# Binder changes against HPr, one trial at a time

The target is phosphocarrier protein HPr from Gammaproteobacteria.

Target sequence: MLSKTVEVRNSTGLHARPAACLVKAAKKFSCKVTLHYEGNDINATSMMNIMRAGIKGGKTVEIRCEGDDENEAIQTLTALFRDRFGEAE

Starting binder sequence: SSEDLRILDEVIYSVAQENLDDEEDLDEFFKIYLKFADVLKRNDEVSDEDADRFIEEHGDDGFSDKLYDAIVLALLRFLERVRERRAAQ

Folding the sequences together gives this model.
């Protein structure tokens, strides 16, 4: 298992568009992808699970990847958070 | 169920009134929710997984962020309302 702490840099937080982007990216990998946020594990392949968490801009989350492609997954997903999922702000 | 459809009606009008003001977005929002009403007519319950699948099948990169957020918000509120009703029974 690999893990990395990232900041949600999107000003509106992990709202529907970034959440969908995260889900699509996470589904490309065979490994198990979860977010750990405020003591809870969130299934990163579920839109409803991510949206229910209500993760706002400026918060940090821990990405956890466990499986055969965990190295590629953690690098790809970390880059998405860094690039604000393609949003300007 | 007919009660779930009634809850859906209440949620979609509330979300549309609070979040959408563009005629094109409103038309698309209600078209999407006519399709979701068909899902409810065919199923006794709708899980998070069913909602995730619905968003995956009907989400469109061409939707405005406001429209996409409203679609996801309405699903989340609907699931919450149905679960609250069942917990009160």
């Amino acid at each position: 298992m690999l893990s990395k702490t990232v900041e949600v840099r999107n000003s509106t937080g992990l709202h529907a568009r970034p959440a969908a982007c995260l889900v699509k990216a996470a589904k490309k990998f065979s490994c198990k992808v979860t977010l750990h946020y405020e003591g809870n594990d969130i299934n990163a392949t579920s839109m409803m699970n991510i949206m229910r968490a209500g993760i706002k801009g400026g918060k940090t989350v821990e990405i956890r990847c466990e499986g055969d492609d965990e190295n590629e997954a953690i690098q790809t997903l970390t880059a998405l958070f860094r690039d604000r999922f393609g949003e300007a702000e | 169920s007919s009660e779930d459809l009634r809850i859906l009606d209440e949620v979609i009008y509330s979300v549309a009134q609070e979040n959408l003001d563009d005629e094109e977005d409103l038309d698309e929002f209600f078209k999407i929710y006519l399709k979701f009403a068909d899902v409810l007519k065919r199923n006794d319950e709708v899980s998070d997984e069913d909602a995730d699948r619905f968003i995956e099948e009907h989400g469109d990169d061409g939707f405005s962020d406001k429209l996409y957020d409203a679609i996801v918000l309405a699903l989340l509120r609907f699931l919450e309302r149905v679960r609250e009703r069942r917990a009160a029974q």

Every structure and every effect on binding described here is computed from models, and none has been tested in the laboratory.

## Trial 1: L75H and L76Y

The incumbent is the starting design. Binder residues L75 and L76 sit side by side on helix 4. L75 packs against the target's M48, while L76 covers M48, M51 and R52. Two changes come together: L75H and L76Y. Predict their outcome on complex formation with the target.

Complex formation is predicted to be strongly disfavoured, so the incumbent stays as it is. With H75 and Y76 in place, the model no longer settles on a reliable arrangement of the two proteins, and no new contacts can be read. A likely reason is that both replacements bring polar groups to a greasy, methionine-rich surface that suits leucine. The trial cannot say which change costs more.

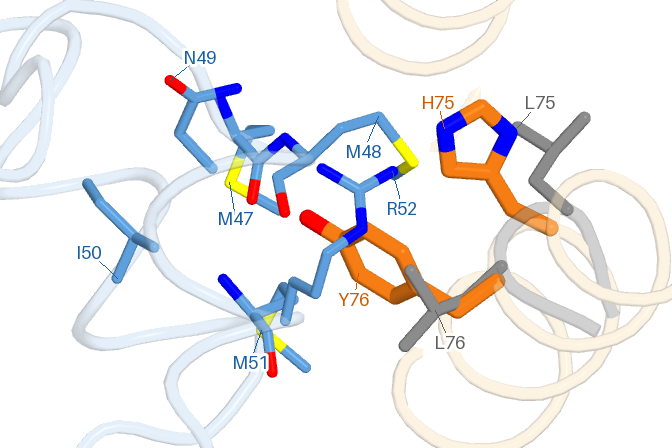
L75H and L76Y on the binder, laid onto the earlier design's pose, near target residues M47, M48, M51 and R52; old side chains are gray, new ones orange and the target's residues blue. Each close-up shows one of several predicted models, with close polar atoms joined by dashes; the text follows the consensus of the predictions, so the two can differ.

## Trial 2: Y68Q

Y68 is near the start of helix 4 in the binder. Its aromatic ring packs over the target's A16, R17 and A20. The single change is Y68Q, which swaps the ring for a smaller, flexible, polar side chain. Give me a call on it: keep, cut, or indifferent?

Cut; binding is predicted to worsen by a large margin, and the incumbent still has Y68. The model again finds no dependable pose, so Q68 has no contacts to report. The loss of a broad aromatic surface over A16, R17 and A20 probably matters in this design.

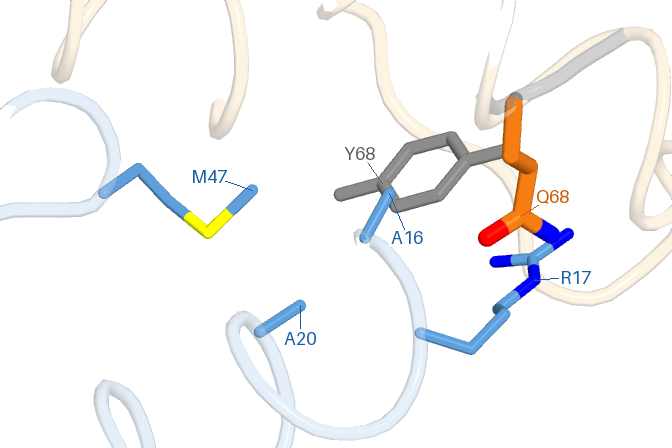
Y68Q on the binder, laid onto the earlier design's pose, near target residues A16, R17, A20 and M47.

## Trial 3: G59L

G59 lies in the binder's loop between helices 3 and 4, and has no steady contact with the target. The change is G59L, which puts a sizeable hydrophobic side chain where there was none. Would ordering it give me a better binder than I have now?

Yes, a better binder, by prediction, and the gain is a plain one. G59L is carried forward, and the incumbent now has L59. Yet L59 makes no steady contact of its own, and the neighbouring D60 loses its backbone hydrogen bond to the target's R17. The contacts do not explain the gain. Leucine is less flexible than glycine, so a steadier loop is one possibility, but only a guess.

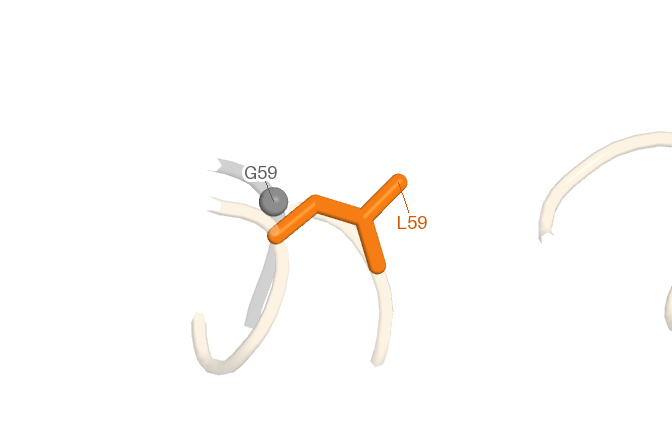
G59L in the binder's loop, with no target residue close enough to be drawn.

## Trial 4: D48N and Y68H

D48, on helix 3 of the binder, packs on the target's M48, hydrogen-bonds to N49 and forms a salt bridge with R52. Y68 packs on A16, R17 and A20. Two changes are made together: D48N, which removes a negative charge, and Y68H, which trades one ring for a smaller, more polar one. Should the pair be avoided?

Yes, predicted binding drops sharply, and the incumbent keeps D48 and Y68. No trustworthy pose emerges, so the new side chains cannot be placed. Asparagine is neutral and cannot form a salt bridge with R52, which is a likely part of the trouble. How much Y68H adds is unknown, since the two changes are not separated.

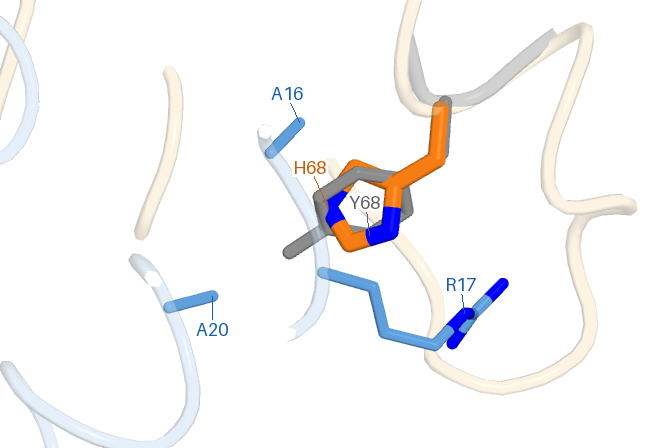
Y68H on the binder, near target residues A16, R17 and A20.

## Trial 5: F63Y and Y68Q

F63 sits in the loop leading into helix 4, and its backbone hydrogen-bonds to the target's R17. Y68 still packs on A16, R17 and A20. The changes are F63Y, which adds a hydroxyl to the ring, and Y68Q, now tried alongside F63Y and with L59 already present. If both were made, would you call the result a stronger or weaker binder?

Stronger, according to the prediction, and plainly so. Both changes are carried forward, giving an incumbent with L59, Y63 and Q68. Y63 keeps the backbone bond to R17, while Q68 only grazes A16 and R17. D65 and D69 now pack on the target's H15, and V72 gives up its contact with M47.

Y68Q alone was heavily penalised in trial 2, so its effect appears to depend on its surroundings. Whether F63Y, L59 or both make the difference is not isolated.

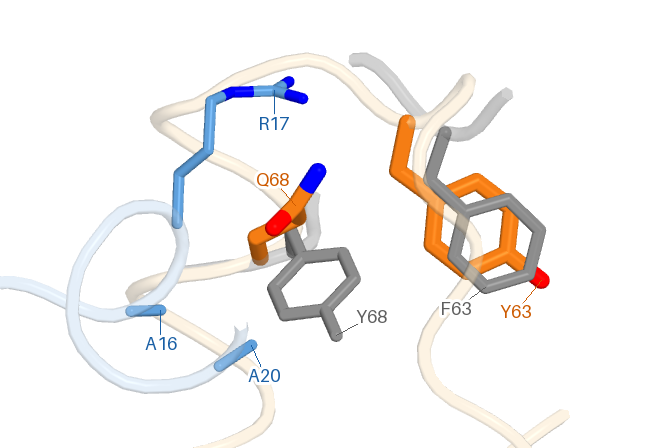
F63Y and Y68Q on the binder, near target residues A16, R17 and A20.

## Trial 6: E45V and S47T

E45 and S47 are in the binder's loop just ahead of helix 3, and neither has a steady contact with the target. The changes are E45V, which replaces a charge with a hydrophobic side chain, and S47T, which adds a methyl group. I'd welcome your opinion on whether the pair pushes the affinity of the binder up or down.

Neither direction, it seems: predicted affinity is about the same, and the incumbent is unchanged. V45 and T47 stay as detached from the target as the residues they replace. With no contact lost or gained here, a flat result is unsurprising.

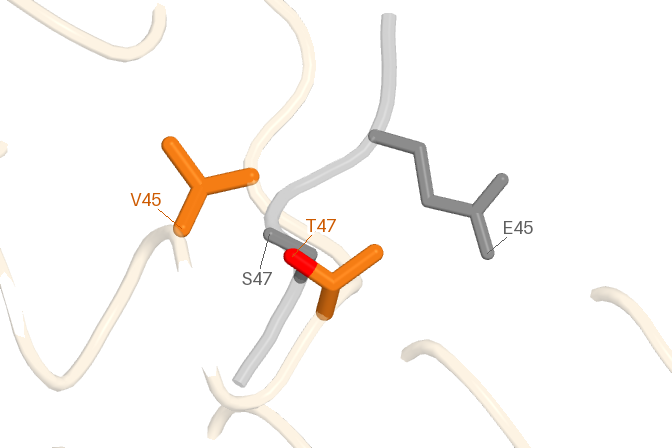
E45V and S47T in the binder's loop, with no target residue close enough to be drawn.

## Trial 7: D48V and V72Y

D48 still packs on M48, hydrogen-bonds to N49 and pairs with the charge of R52. V72, on helix 4 of the binder, packs on the target's M51. The changes are D48V, which replaces an acid with a hydrophobic side chain, and V72Y, which puts a large ring where a small side chain was. Predict the outcome on complex formation with the target.

Complex formation is predicted to be strongly disfavoured; D48 and V72 remain. The model offers no reliable pose. Valine can neither hydrogen-bond to N49 through its side chain nor pair with R52, which likely hurts. Tyrosine may also be too bulky beside M51, but the trial does not separate the two.

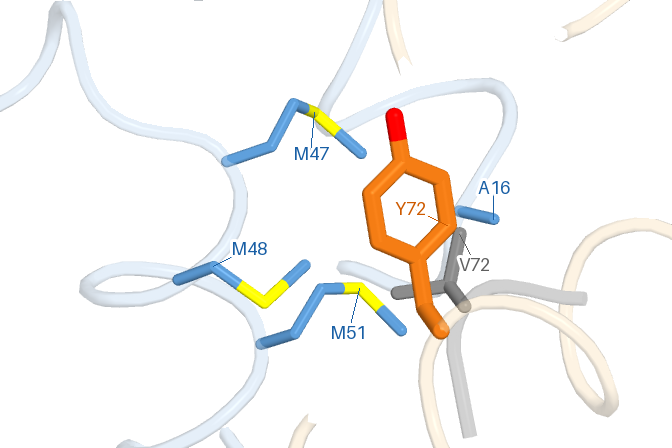
V72Y on the binder, near target residues A16, M47, M48 and M51.

## Trial 8: D52K

D52 is one turn along helix 3 from D48. Its side chain hydrogen-bonds to the target's S46 and to the backbone of M47 and M48, and it packs on S46 and M48. The change is D52K, which reverses the charge and lengthens the side chain. Give me a call on it: keep, cut, or indifferent?

Cut; predicted binding worsens greatly, and D52 stays. The binder is modelled in a different pose, where K52 has no steady contact with the target. Lysine is longer and oppositely charged, so it probably cannot stand in for the compact acid.

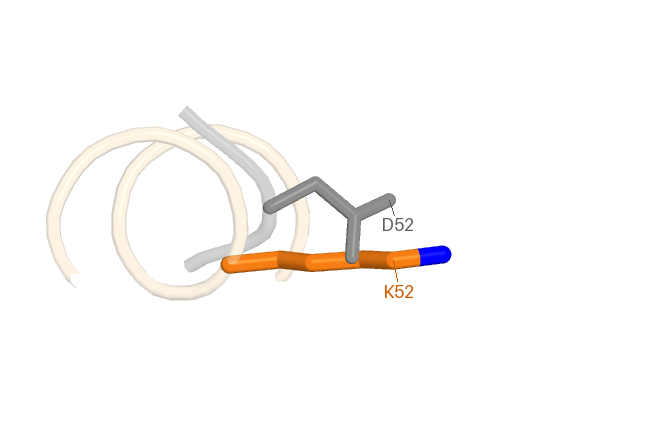
D52K on the binder, with the old binder laid onto the new pose and no target residue close enough to be drawn.

## Trial 9: Q17R and D61P

Q17 is on helix 1 of the binder and has no steady contact with the target. D61, in the loop before helix 4, reaches R17 with a backbone hydrogen bond. The changes are Q17R, which adds a positive charge, and D61P, which replaces an acid with a rigid, uncharged residue. Would ordering them give me a better binder than I have now?

No, an equivalent binder, as far as the prediction can tell, so the incumbent stands. R17 of the binder touches nothing steadily, and P61 keeps the backbone bond to the target's own R17. L79 loses its packing on M48, without a visible penalty. The surviving bond at 61 belongs to the backbone, which may be why the side chain matters little.

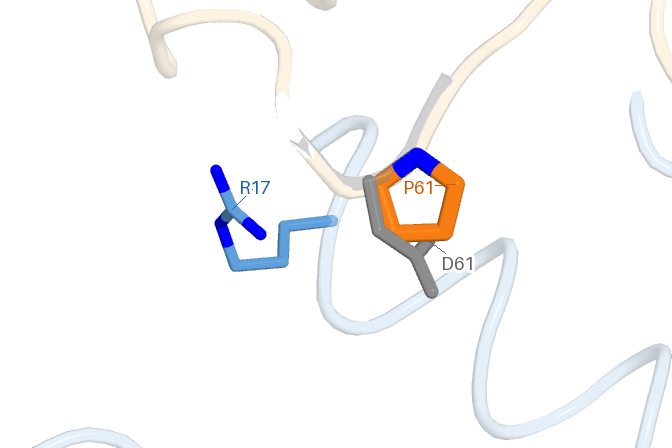
D61P in the binder's loop, near target residue R17.

## Trial 10: D52Q

D52 is revisited, with its hydrogen bonds to S46 and to the backbone of M47 and M48 still in place. The change is D52Q, which keeps a polar side chain but makes it longer and neutral. Should it be avoided?

Yes, predicted binding drops a long way, and D52 is retained. Q52 still hydrogen-bonds to the backbone of M47 and M48, and packs on S46 and M47, but the hydrogen bond to S46 is gone. D48 also loses its packing on M48 and its bond to N49, and L79 lets go of M48. Polarity alone seems insufficient here; the short, negatively charged side chain is probably what suits the site.

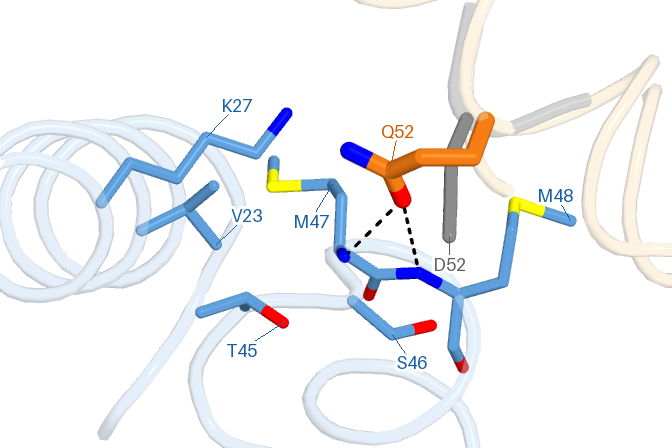
D52Q on the binder, near target residues K27, S46, M47 and M48.

## Trial 11: L59K and L79E

L59, the loop residue gained in trial 3, now brushes the target's A20 and M47. L79, on helix 4, packs on M48. The changes are L59K and L79E, each replacing a hydrophobic side chain with a charged one. If both were made, would you call the result a stronger or weaker binder?

Weaker, by a large predicted margin, so both leucines stay. The binder shifts to another pose, and neither K59 nor E79 holds a steady contact. Losing L79's packing cannot be the whole story, because trial 9 lost it too and stayed level. Placing charge where the incumbent has hydrophobic side chains is a likelier cause, though the blame cannot be divided.

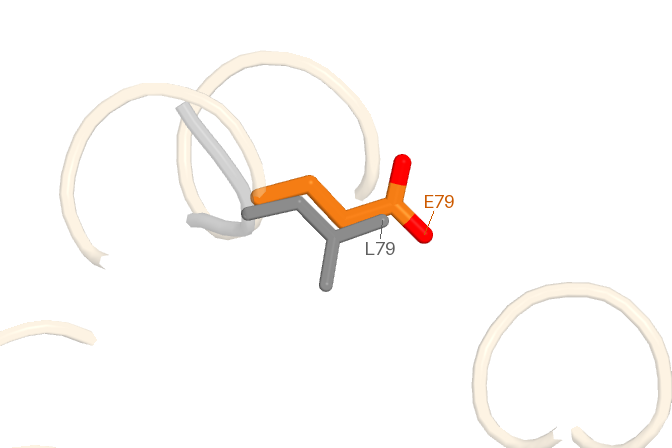
L79E on the binder, with the old binder laid onto the new pose and no target residue close enough to be drawn.

## Trial 12: D48K

D48 comes up again, this time alone. It packs on M48, hydrogen-bonds to N49 and forms the salt bridge with R52. The change is D48K, a full reversal of charge. I'd welcome your opinion on whether it pushes the affinity of the binder up or down.

Down, and far down, in the prediction; D48 stays. The modelled pose changes, and K48 finds no steady contact. Lysine and the target's R52 are both positive, so attraction would likely turn to repulsion.

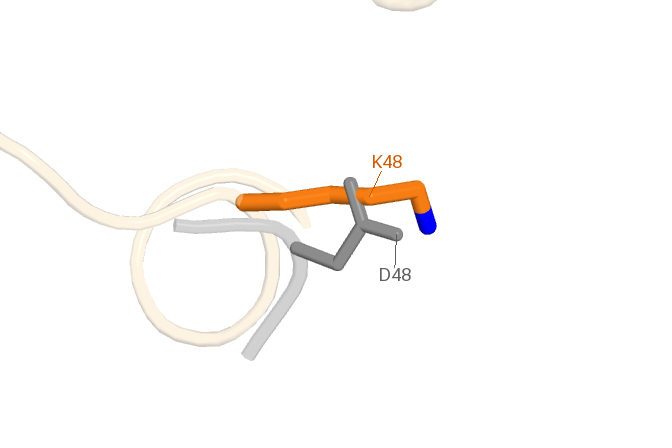
D48K on the binder, with the old binder laid onto the new pose and no target residue close enough to be drawn.

## Trial 13: A51Y and L75M

A51 on helix 3 and L75 on helix 4 both pack on the target's M48. The changes are A51Y, which replaces a very small side chain with a large aromatic one, and L75M, which exchanges one hydrophobic side chain for another. Predict the outcome on complex formation with the target.

Complex formation is predicted to be strongly disfavoured, and the incumbent is kept. M75 still packs on M48, but Y51 has no steady contact, and D48 loses its links to M48, N49 and R52. Tyrosine's bulk is the likelier problem, though L75M was not tested alone.

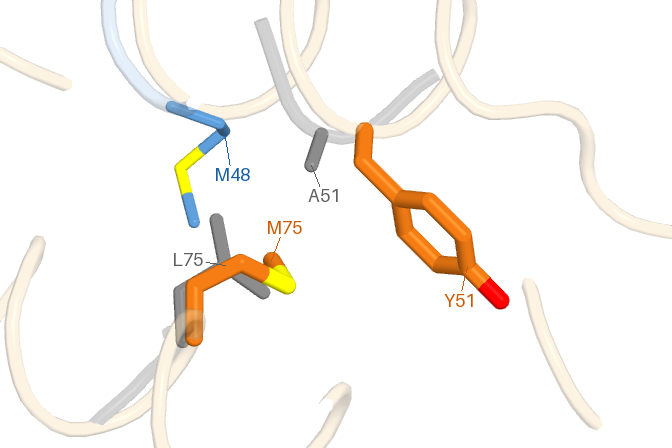
A51Y and L75M on the binder, near target residue M48.

## Trial 14: D61P

D61 returns without a partner. Its contact is the backbone hydrogen bond to the target's R17, and the change is D61P. Give me a call on it: keep, cut, or indifferent?

Indifferent; predicted binding is flat, and the incumbent keeps D61. P61 holds the same backbone bond to R17. This matches trial 9 and again suggests that the acid side chain is not essential here.

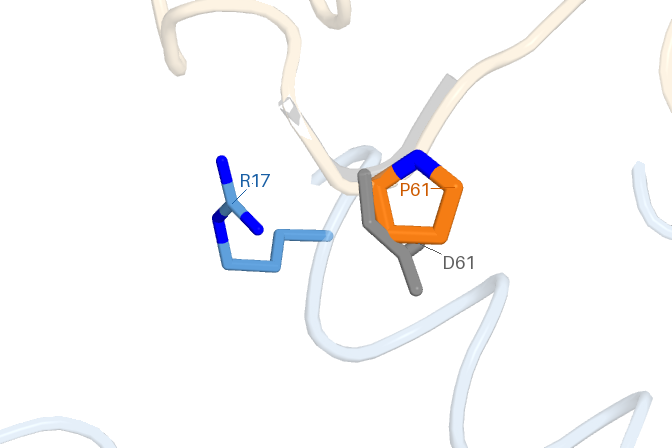
D61P in the binder's loop, near target residue R17.

## Trial 15: I55L

I55, on helix 3, packs on the target's M47. The change is I55L, which rearranges the side chain's branching without altering its size or greasy character. Would ordering it give me a better binder than I have now?

No, an equivalent binder, by prediction, so I55 remains. L55 packs on M47 just as before, while L79 loses its contact with M48. Similar size and hydrophobicity probably explain the level result.

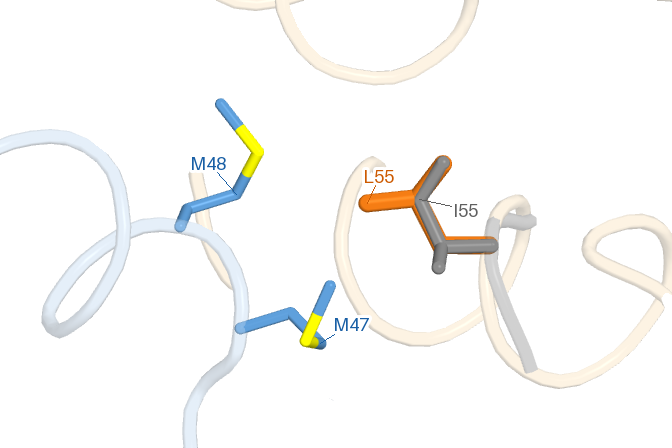
I55L on the binder, near target residues M47 and M48.

## Trial 16: E80K

E80 is on helix 4, with no steady contact with the target. The change is E80K, a reversal of charge. Should it be avoided?

Not necessarily; it's predicted to be neutral, and the incumbent is unchanged. K80 makes no steady contact either, and L79 again loses its packing on M48. A charge away from the interface likely has little to act on.

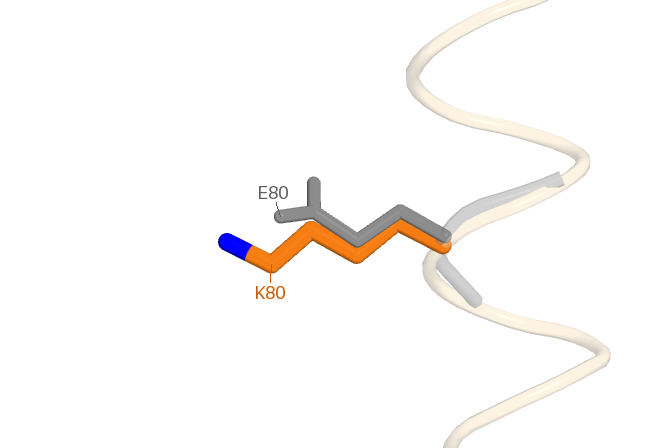
E80K on the binder, with no target residue close enough to be drawn.

## The design that remains

The best design is the one reached in trial 5, which differs from the start by G59L, F63Y and Y68Q. It is predicted to be a far better binder than the starting design.

Final binder sequence: SSEDLRILDEVIYSVAQENLDDEEDLDEFFKIYLKFADVLKRNDEVSDEDADRFIEEHLDDGYSDKLQDAIVLALLRFLERVRERRAAQ

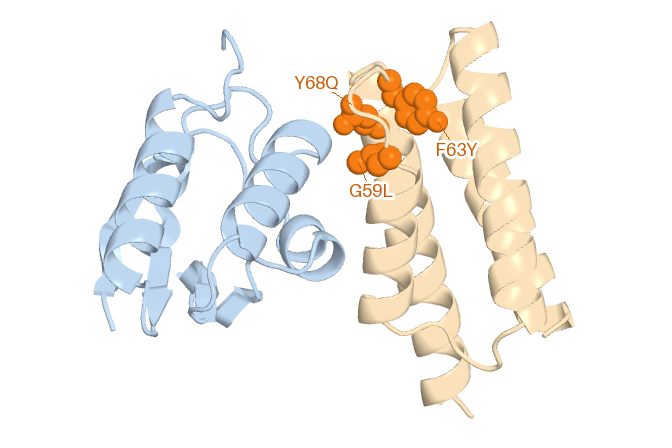
The whole final complex, with the target in pale blue, the binder in pale orange and the side chains that differ from the start as orange spheres.

## What this target wants from a binder

The predictions favor short acids at binder positions 48 and 52. D48 faces the target's N49 and R52, and every replacement tried there fares far worse, although only D48K was tested alone. D52 serves S46 and the backbone of M47 and M48, and neither lysine nor glutamine replaces it. E56 pairs with K27, D65 with R17, and D69 bonds to H15; these look worth keeping, but were never changed.

Around M47, M48 and M51, the predictions favor hydrophobic side chains at 55, 72, 75, 76 and 79, and a small one at 51. Isoleucine and leucine are interchangeable at 55. Polar, charged or oversized replacements elsewhere in this patch accompany heavy losses, but always in pairs, so no single position is proven critical. L79's contact with M48 can vanish at no predicted cost.

In the loop, leucine at 59 is favored over glycine for reasons the contacts leave open. Positions 61 and 63 reach R17 through their backbone, and 61 tolerates proline. Position 68 depends on context: glutamine fails in the starting design but belongs to the best one. Changes tried away from the interface are neutral, so the advice is to protect the acids and the greasy patch first, and to test paired changes singly before trusting either.